# Side-chain changes in a nanobody against a Bacillota acyl carrier protein

Target, an acyl carrier protein from Bacillota: MSKVSETVFKCHTKLMKERGIERESCAELEVRRANGIDSLGIVNLILDIEEELNIDMDEYLPSIRKCKTIGEIVNIIENACA

Starting binder, a nanobody (VHH): EVQLVESGGGLVQAGGSLRLSCAASGRRFSRYSMGWFRQAPGKERTFVARIYPFFGITYYADSVKGRFTISRDNAKNTVYLQMNSLKPEDTAIYYCAATREVDGLDEFSYWGQGTQVTVSS

Here is the predicted structure of the unmutated complex.
């Protein structure tokens, strides 16, 4: 498991916990309100990931917006970090 | 250590329009929520509008919804408040504010000095 995937899953698990969802994140989870990710949830997730990885994701925001699963977000960020 | 400077206030007749600007200094302007608040004489400061980082997400007080539009230009480190169909009740000092907080209460950490808007009947 890459540092990127560990970070994304950690940040998403934290976001879900903050919203009363007791669940561990994984690549198969969908980007949905039921998984803690509504319009402000995705903003919160992006900010937490950027801070943890010390990266700038401006170029990738349009691609992240289209992601349907957490695994797709991980893939985009891994490519940004490559 | 974000510094905010408002401009664009003035006197306008009811039904008129004004555009407020807020110039921000500091790193990572694009990562802040920006907001406008207002304070009428003798009243508490009240929320007007907020724009979040990314994706154009905005929120408005009911009293201004449909008449005011918040926007931002990250390249110029500037946030705007377009005020249309102004009413005497909109008379106030308008403050620009910034925060890194996303969830919870609207607690803003950085504030400008304010710009006066006066709407005559």
């Amino acid at each position: 498991m890459s540092k990127v995937s560990e970070t994304v899953f950690k940040c998403h698990t934290k976001l879900m916990k903050e919203r009363g969802i007791e669940r561990e994140s994984c690549a198969e989870l969908e980007v949905r309100r039921a998984n803690g990710i509504d319009s402000l949830g995705i903003v919160n997730l992006i900010l937490d990931i950027e801070e943890e990885l010390n990266i700038d994701m401006d170029e990738y925001l349009p691609s992240i917006r289209k992601c349907k699963t957490i695994g797709e977000i991980v893939n985009i960020i891994e490519n940004a970090c490559a | 250590e974000v510094q905010l400077v408002e401009s664009g206030g003035g006197l306008v007749q009811a039904g008129g329009s004004l555009r407020l600007s807020c110039a921000a200094s500091g790193r990572r302007f694009s990562r802040y929520s920006m907001g406008w608040f207002r304070q009428a004489p003798g009243k508490e400061r009240t929320f007007v509008a907020r724009i979040y980082p990314f994706f154009g997400i905005t929120y408005y007080a009911d009293s201004v919804k449909g008449r005011f539009t918040i926007s931002r230009d990250n390249a110029k480190n500037t946030v705007y408040l377009q005020m249309n169909s102004l009413k005497p009740e909109d008379t106030a000092i308008y403050y620009c504010a910034a925060t890194r907080e996303v969830d919870g209460l609207d607690e803003f950490s950085y504030w400008g000095q304010g710009t006066q808007v006066t709407v005559s009947s």

The target site is mostly helical. L40, I42, V43, I46, L47, L61 and I64 form a hydrophobic patch, accompanied by acidic residues including E18, D48, E50, E51, D56 and D58 and by basic K14 and R65. The starting binder covers the patch mainly with CDR2, while CDR1 and CDR3 reach charged residues. Numbering is sequential along each chain and follows no antibody scheme.

All structures and outcomes are computed, and none has been confirmed experimentally. Each round changes binder residues in the incumbent, the best design so far, and is compared with it.

## Round 1: F55M

Binder F55, in CDR2, rests against target I42, V43, I46, L61 and R65. F55M is predicted to make the binder bind far worse. The variant has no reliable pose. Methionine is hydrophobic but flexible, and probably cannot replace the broad, rigid face of a ring.

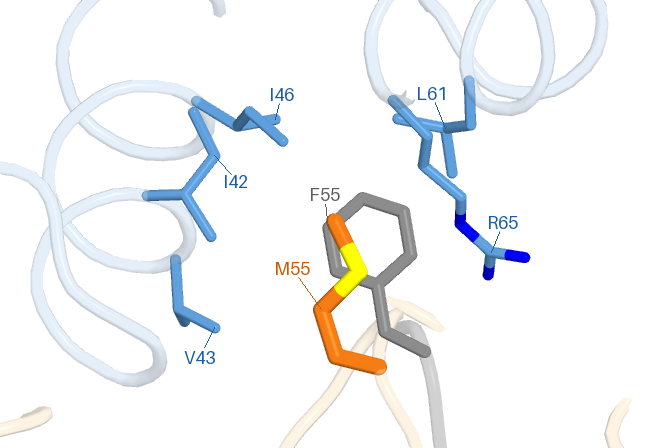
F55M beside target I42, V43, I46, L61 and R65, with the old side chain gray, the new one orange and target residues blue. Throughout, dashed lines are the polar contacts of just the one model drawn; some don't hold up in repeat predictions, and the text doesn't count them.

## Round 2: R31W/F54L

Binder R31, in CDR1, touches target L47 and forms salt bridges with E50, D56 and D58. Binder F54, in CDR2, lies on target V43, I46, L47 and L61. R31W/F54L is expected to come out far behind the incumbent. No dependable complex emerges. Losing the charge that pairs with the acidic cluster is a plausible cause, though neither change is isolated.

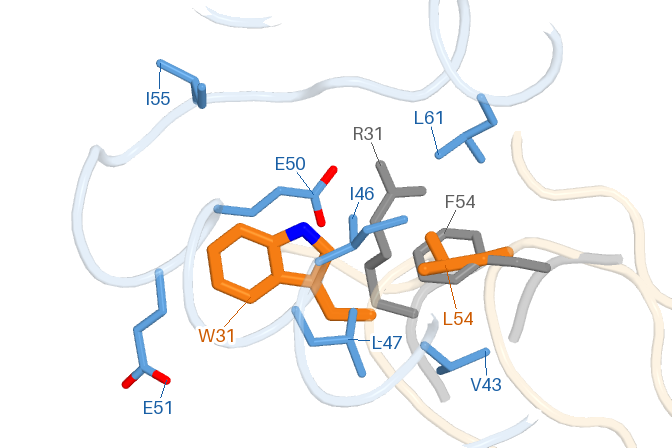
R31W/F54L with target V43, I46, L47, E50 and L61.

## Round 3: F54Y/D103T

Binder F54 occupies the hydrophobic patch, while D103, in CDR3, pairs with target R19 and hydrogen-bonds to N44, close to like-charged E18. F54Y/D103T decreases predicted affinity.

Y54 keeps the packing and hydrogen-bonds to target E50, whereas T103 makes no lasting contact. Binder R28 loses its salt bridge to target E50, and binder R31 those to D56 and D58. They gain hydrogen bonds to target N54 and the I55 backbone, respectively. The tyrosine hydroxyl may disturb this charged network.

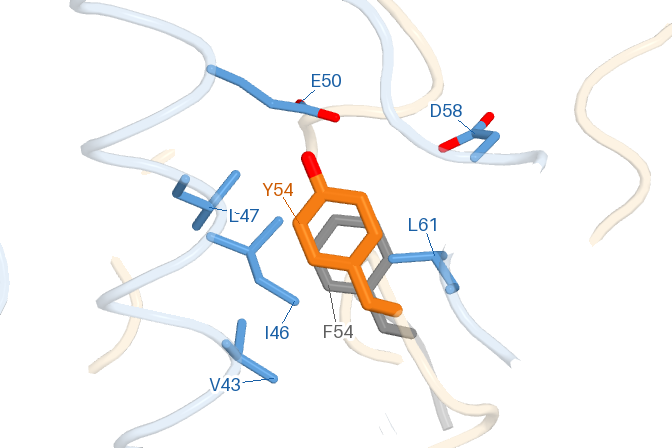
F54Y with target V43, I46, L47, E50, D58 and L61.

## Round 4: F55L/I57S

Binder F55 covers the patch around target I42 and L61, and its CDR2 neighbor I57 touches target S39 and L40. With F55L/I57S, the binder is predicted to bind much worse. Its placement is uncertain. Both side chains shrink and one becomes polar, probably leaving too little hydrophobic surface.

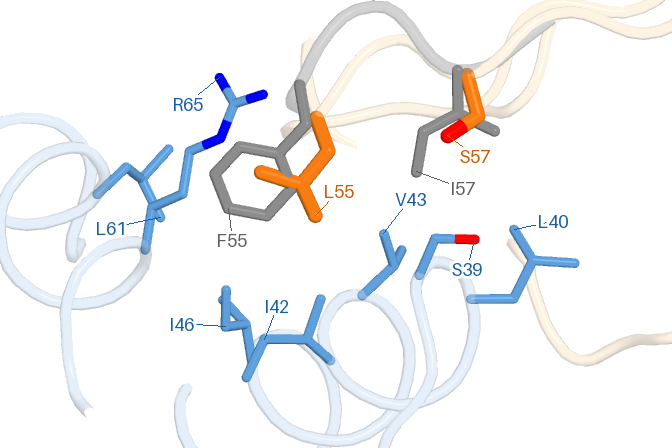
F55L/I57S superimposed on the earlier pose, with target S39, L40, I42, V43 and L61.

## Round 5: R31E/F55M

Binder R31 engages the target's acidic cluster, and F55 its hydrophobic patch. With R31E/F55M, binding is expected to be far poorer. No pose can be trusted. Glutamate should repel target E50, D56 and D58, but F55M alone already causes a large drop, so the added cost is unknown.

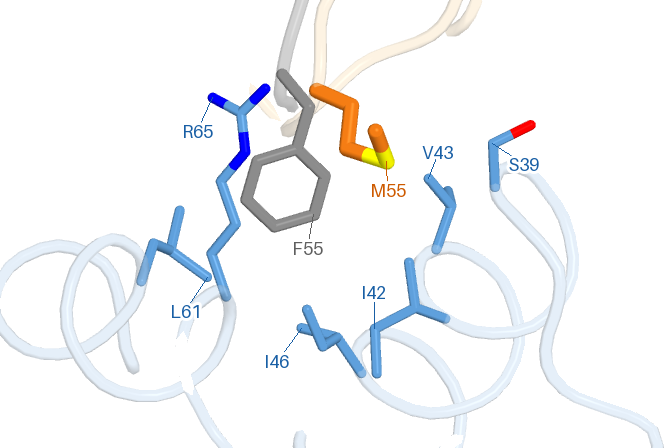
F55M superimposed on the earlier pose, with target I42, V43, I46, L61 and R65.

## Round 6: F54Y/D103Y

Binder F54 contacts target V43, I46, L47 and L61, and binder D103 reaches target R19 and N44. F54Y/D103Y makes the binder bind worse in the prediction.

Y103 hydrogen-bonds to target R19 and leans on L40. Y54 again bonds to target E50, and binder R28 and R31 lose the same salt bridges as in round 3. The repetition suggests that the hydroxyl is responsible, although both variants also lack D103.

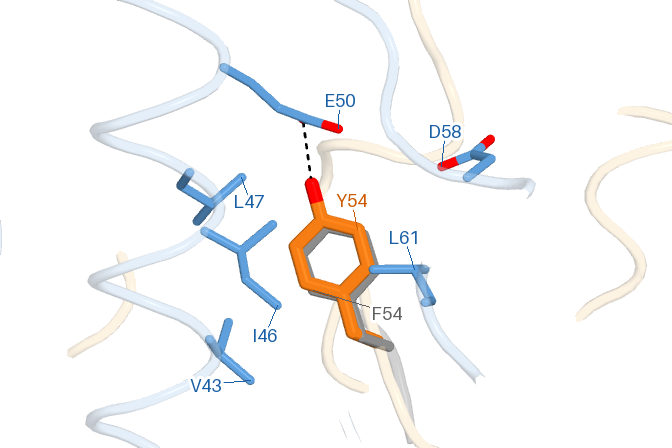
F54Y among target V43, I46, L47, E50, D58 and L61.

## Round 7: Y52R/F54H

Binder Y52, in CDR2, lies against target L40, and binder F54 against the adjoining aliphatic residues. Y52R/F54H is expected to finish far behind the incumbent. The variant finds no convincing orientation. Charged and polar groups are costly to strip of water, and this nonpolar surface probably offers little compensation.

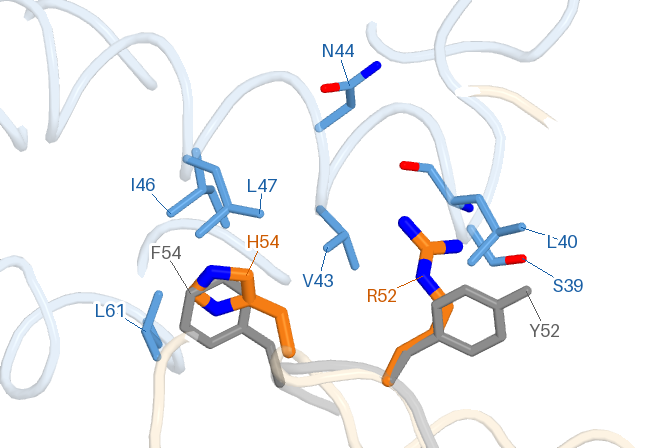
Y52R/F54H superimposed on the earlier pose, with target L40, V43, I46, L47 and L61.

## Round 8: R31K/F55I

Binder R31 bridges to target E50, D56 and D58, and binder F55 touches target I42, V43, I46, L61 and R65. R31K/F55I sharply decreases computed affinity.

K31 preserves its salt bridges, but I55 reaches only target S39, V43 and R65. Binder R28 and D103 also lose their salt bridges. Poor coverage by the branched isoleucine seems the likelier cause, without clearing lysine.

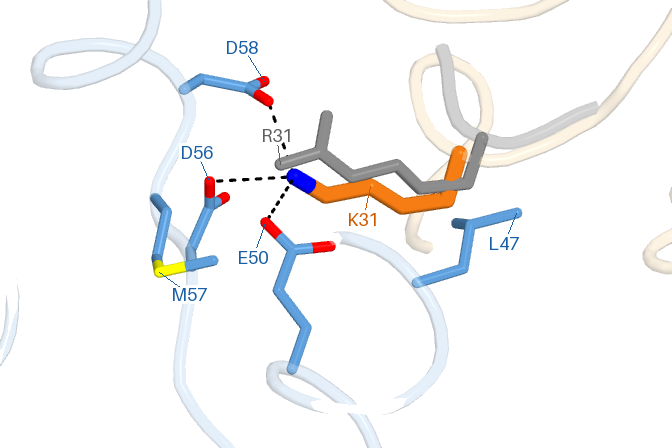
R31K with target L47, E50, D56, M57 and D58.

## Round 9: F54L/G104R

Binder F54 sits on target V43, I46, L47 and L61, while binder G104, in CDR3, has no persistent partner. With F54L/G104R, the binder is predicted to bind better, and this variant replaces the starting design as incumbent.

L54 retains the same partners, so a ring appears unnecessary here. R104 makes no stable contact in this structure. The contacts do not explain the gain or assign it to either change.

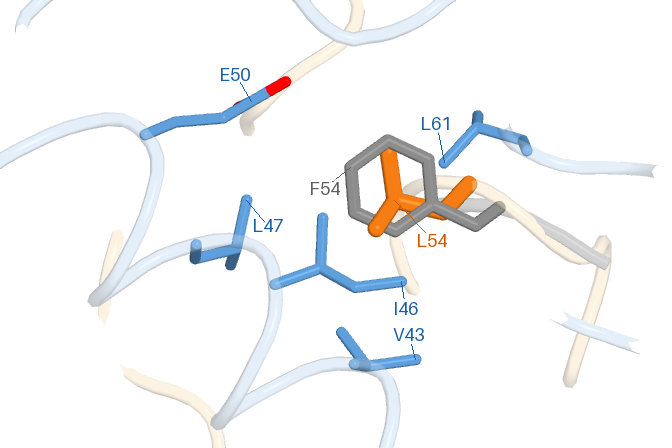
F54L with target V43, I46, L47, E50 and L61.

## Round 10: M34V/F55W

Binder M34, in CDR1, has no regular contact with the target, whereas F55 lies on the hydrophobic patch. With M34V/F55W, binding is expected to be better, and both changes are carried forward.

W55 exchanges target I46 for I64 and hydrogen-bonds to the L61 backbone. Binder P53 also reaches target L47. The indole plausibly helps by combining a wide face with an NH donor, though V34 may contribute indirectly.

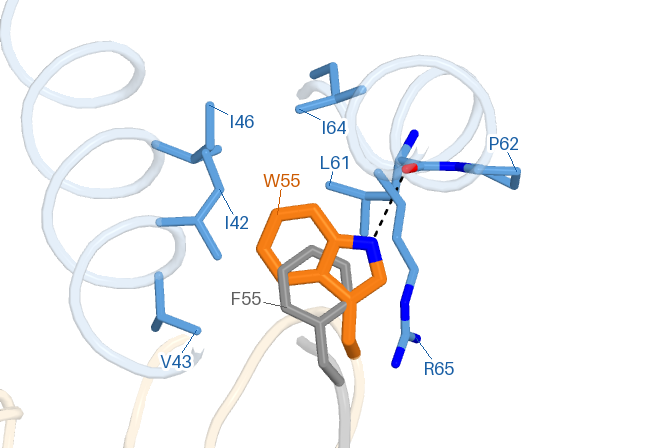
F55W with target I42, V43, I46, L61, I64 and R65.

## Round 11: T99A

Binder T99, in CDR3, makes no sustained contact with the target. T99A is predicted to make the binder bind better, and it joins the incumbent.

A99 has no steady partner either, but its neighbors' contacts shift. Binder E101 and V102 gain target L47 as binder P53 loses it. V102 leaves target L40 and N44, and binder R104 approaches target K14. The smaller side chain probably lets CDR3 settle differently.

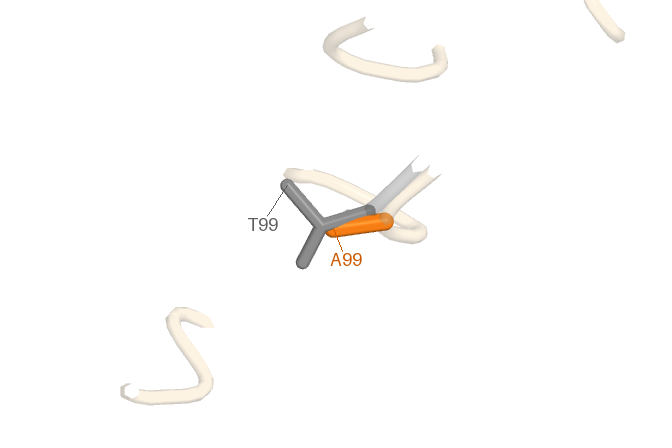
T99A, with no target residue near enough to be drawn.

## Round 12: W55F/R104K

Binder W55 covers the patch and bonds to the target L61 backbone. Binder R104 now lies along target E18 and N44, near K14, forming salt bridges with E18 and D48. W55F/R104K is expected to fall far behind the incumbent.

F55 regains target I46 but loses I64 and the backbone bond. K104 holds no contact, and binder E101 leaves target L47. Both the indole and arginine's longer, forked tip may matter.

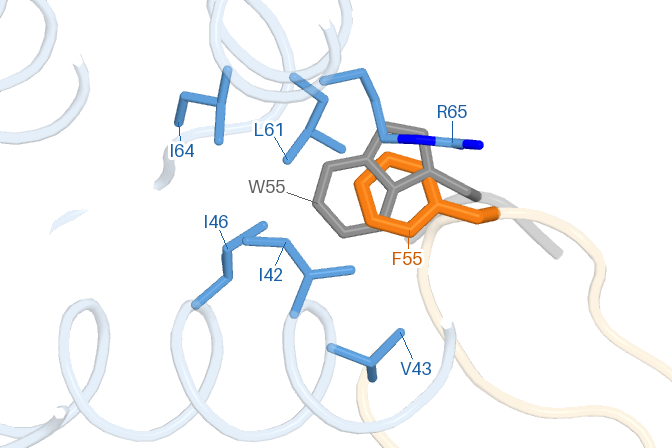
W55F with target I42, V43, I46, L61, I64 and R65.

## Round 13: P53A/Y59F

In CDR2, binder P53 touches target V43, and binder Y59 touches target L40. P53A/Y59F greatly decreases modelled affinity. Neither new residue keeps a steady contact. Alanine may loosen a turn that proline holds in shape, although the missing tyrosine hydroxyl could also count.

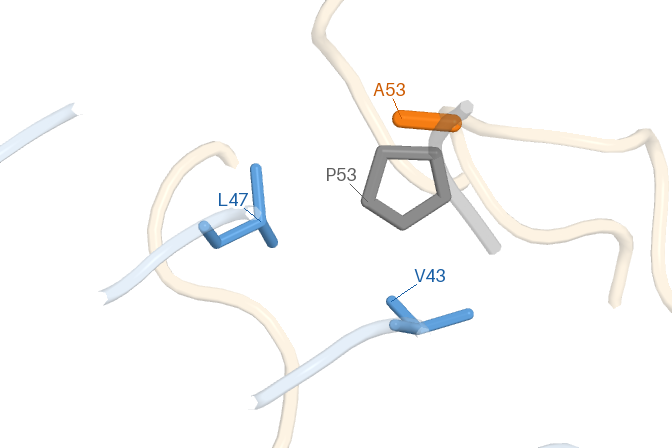
P53A with target V43 and L47.

## Round 14: P53T

Binder P53 rests on target V43, just before binder L54 and W55. With P53T, the binder is predicted to bind far worse. No reliable pose results. This isolated change shows that the position is sensitive, probably because proline's constrained backbone presents the following side chains to the patch.

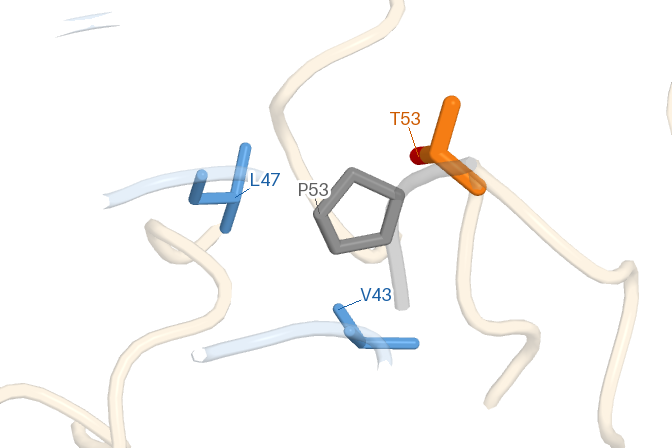
P53T with target V43 and L47.

## Round 15: R31Y/V102P

Binder R31 pairs with the acidic cluster, and V102, in CDR3, touches target L47 and D48. With R31Y/V102P, binding is expected to be much poorer. The bound arrangement is unresolved. Tyrosine cannot supply the salt bridges, and proline may distort CDR3, so either could be responsible.

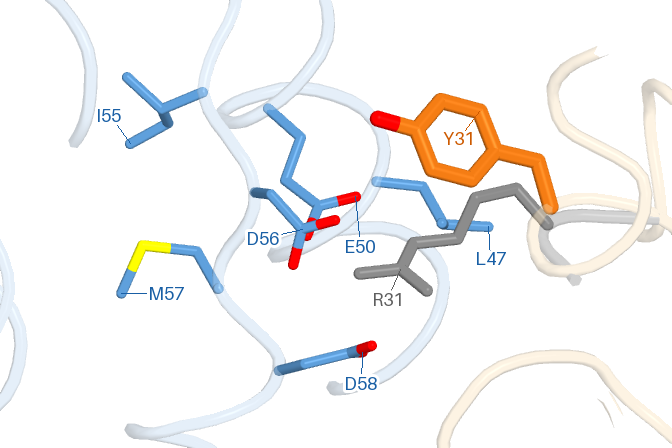
R31Y superimposed on the earlier pose, with target L47, E50, D56 and D58.

## Round 16: P53S/V102H

Binder P53 meets target V43, and binder V102 meets target L47 and D48. P53S/V102H is predicted to make the binder bind far worse. The complex is too uncertain to yield contacts. Losing proline may suffice, as round 14 suggests, which leaves the effect of histidine unknown.

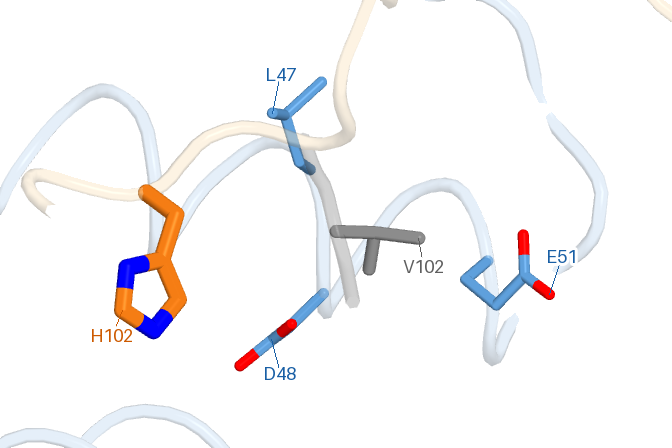
V102H superimposed on the earlier pose, with target L47, D48 and E51.

## Round 17: Y59F/R104I

Binder Y59 leans on target L40, and binder R104 bridges to target E18 and D48. Y59F/R104I is expected to trail the incumbent by a wide margin.

F59 retains target L40, but I104 only grazes target R19. Binder R100 loses its salt bridge to target E51, and binder E101 leaves target L47. The loss of CDR3 charge pairing is the more apparent explanation, though it is not isolated.

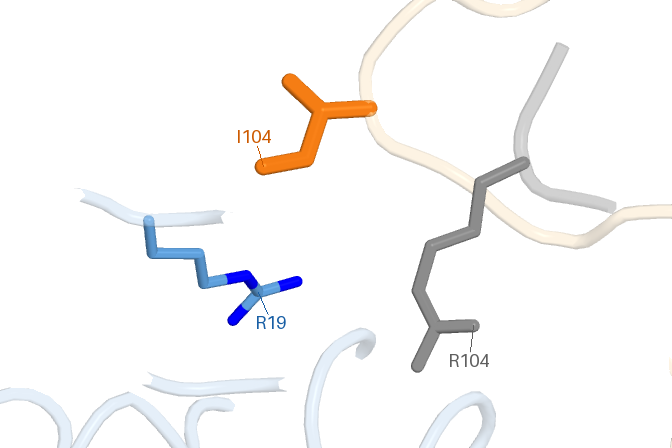
R104I with target R19, the earlier binder superimposed on the new pose.

## Round 18: Y59V/E101R

Binder Y59 contacts target L40, and binder E101, in CDR3, contacts target L47. Y59V/E101R strongly decreases predicted affinity.

V59 has no lasting contact. R101 pairs with target E18 and D48 near K14, while binder R104 stops packing against E18. Binder V102 moves from target L47 to V43 and N44. The new arginine may compete for acids already engaged, and valine may be too short to reach target L40.

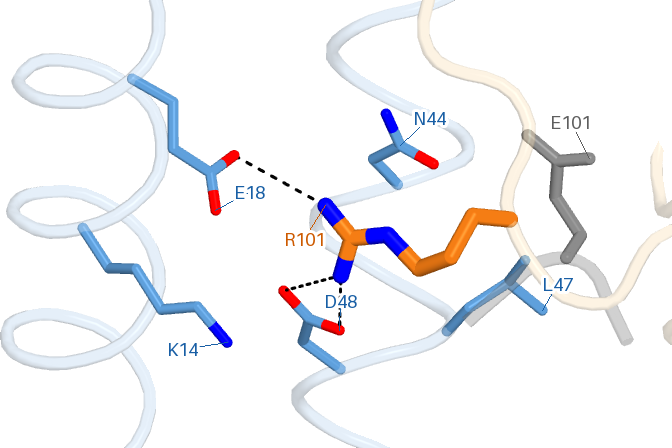
E101R with target K14, E18, N44, L47 and D48.

## Round 19: Y52Q/R100K

Binder Y52 lies on target L40, and binder R100, in CDR3, forms a salt bridge with target E51. With Y52Q/R100K, the binder is predicted to bind much worse.

Q52 only brushes target S39, L40 and V43. K100 loses the bridge and scarcely reaches target L47, which binder E101 and V102 both leave. Reduced packing and lost charge pairing may each contribute.

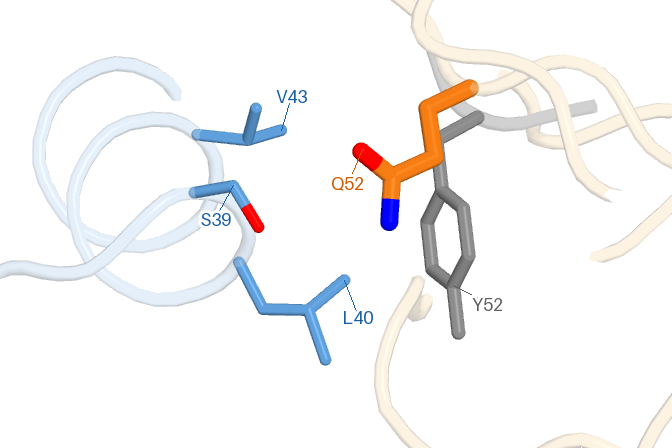
Y52Q with target S39, L40 and V43.

## The resulting design and the target's preferences

The best design is that of round 11, which carries M34V/F54L/F55W/T99A/G104R. It is predicted to bind far better than the start, and its interface is modelled with confidence.

Final binder: EVQLVESGGGLVQAGGSLRLSCAASGRRFSRYSVGWFRQAPGKERTFVARIYPLWGITYYADSVKGRFTISRDNAKNTVYLQMNSLKPEDTAIYYCAAAREVDRLDEFSYWGQGTQVTVSS

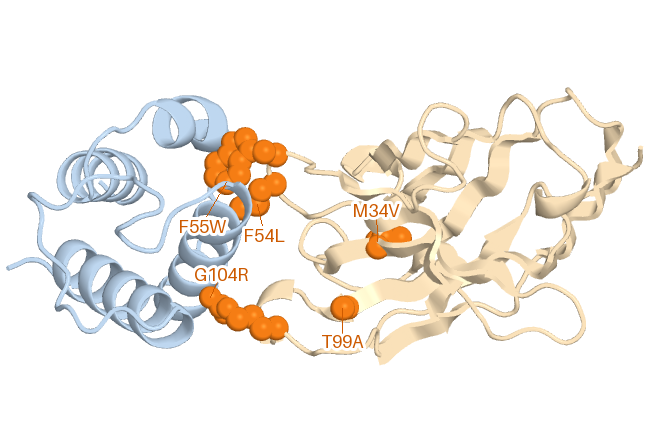
The final complex, with the target pale blue, the binder pale orange and side chains that differ from the start as orange spheres.

The predictions favor a hydrophobic CDR2 over the patch around target V43 and L61. This means proline at binder position 53, a nonpolar side chain such as leucine at 54, and a large aromatic at 55, where tryptophan can also bond to the target backbone. Binder Y52, I57 and Y59 cover target L40.

Around this core, the predictions favor arginines facing the target's acids: binder R28 and R31 at the E50, D56 and D58 cluster, binder R100 at target E51, and binder R104 at target E18 and D48. Alanine at binder position 99 appears to help indirectly, bringing E101 and V102 onto target L47.

The clearest changes to avoid are those that remove the binder's proline at 53 or its ring at 55. Paired changes argue, less certainly, against polar groups at 54, loss of positive charge at 31, smaller or more polar residues over target L40, and an extra arginine at binder position 101. Keeping the charge may not be enough, since lysine at 100 or 104 fails to reproduce arginine's modelled salt bridges.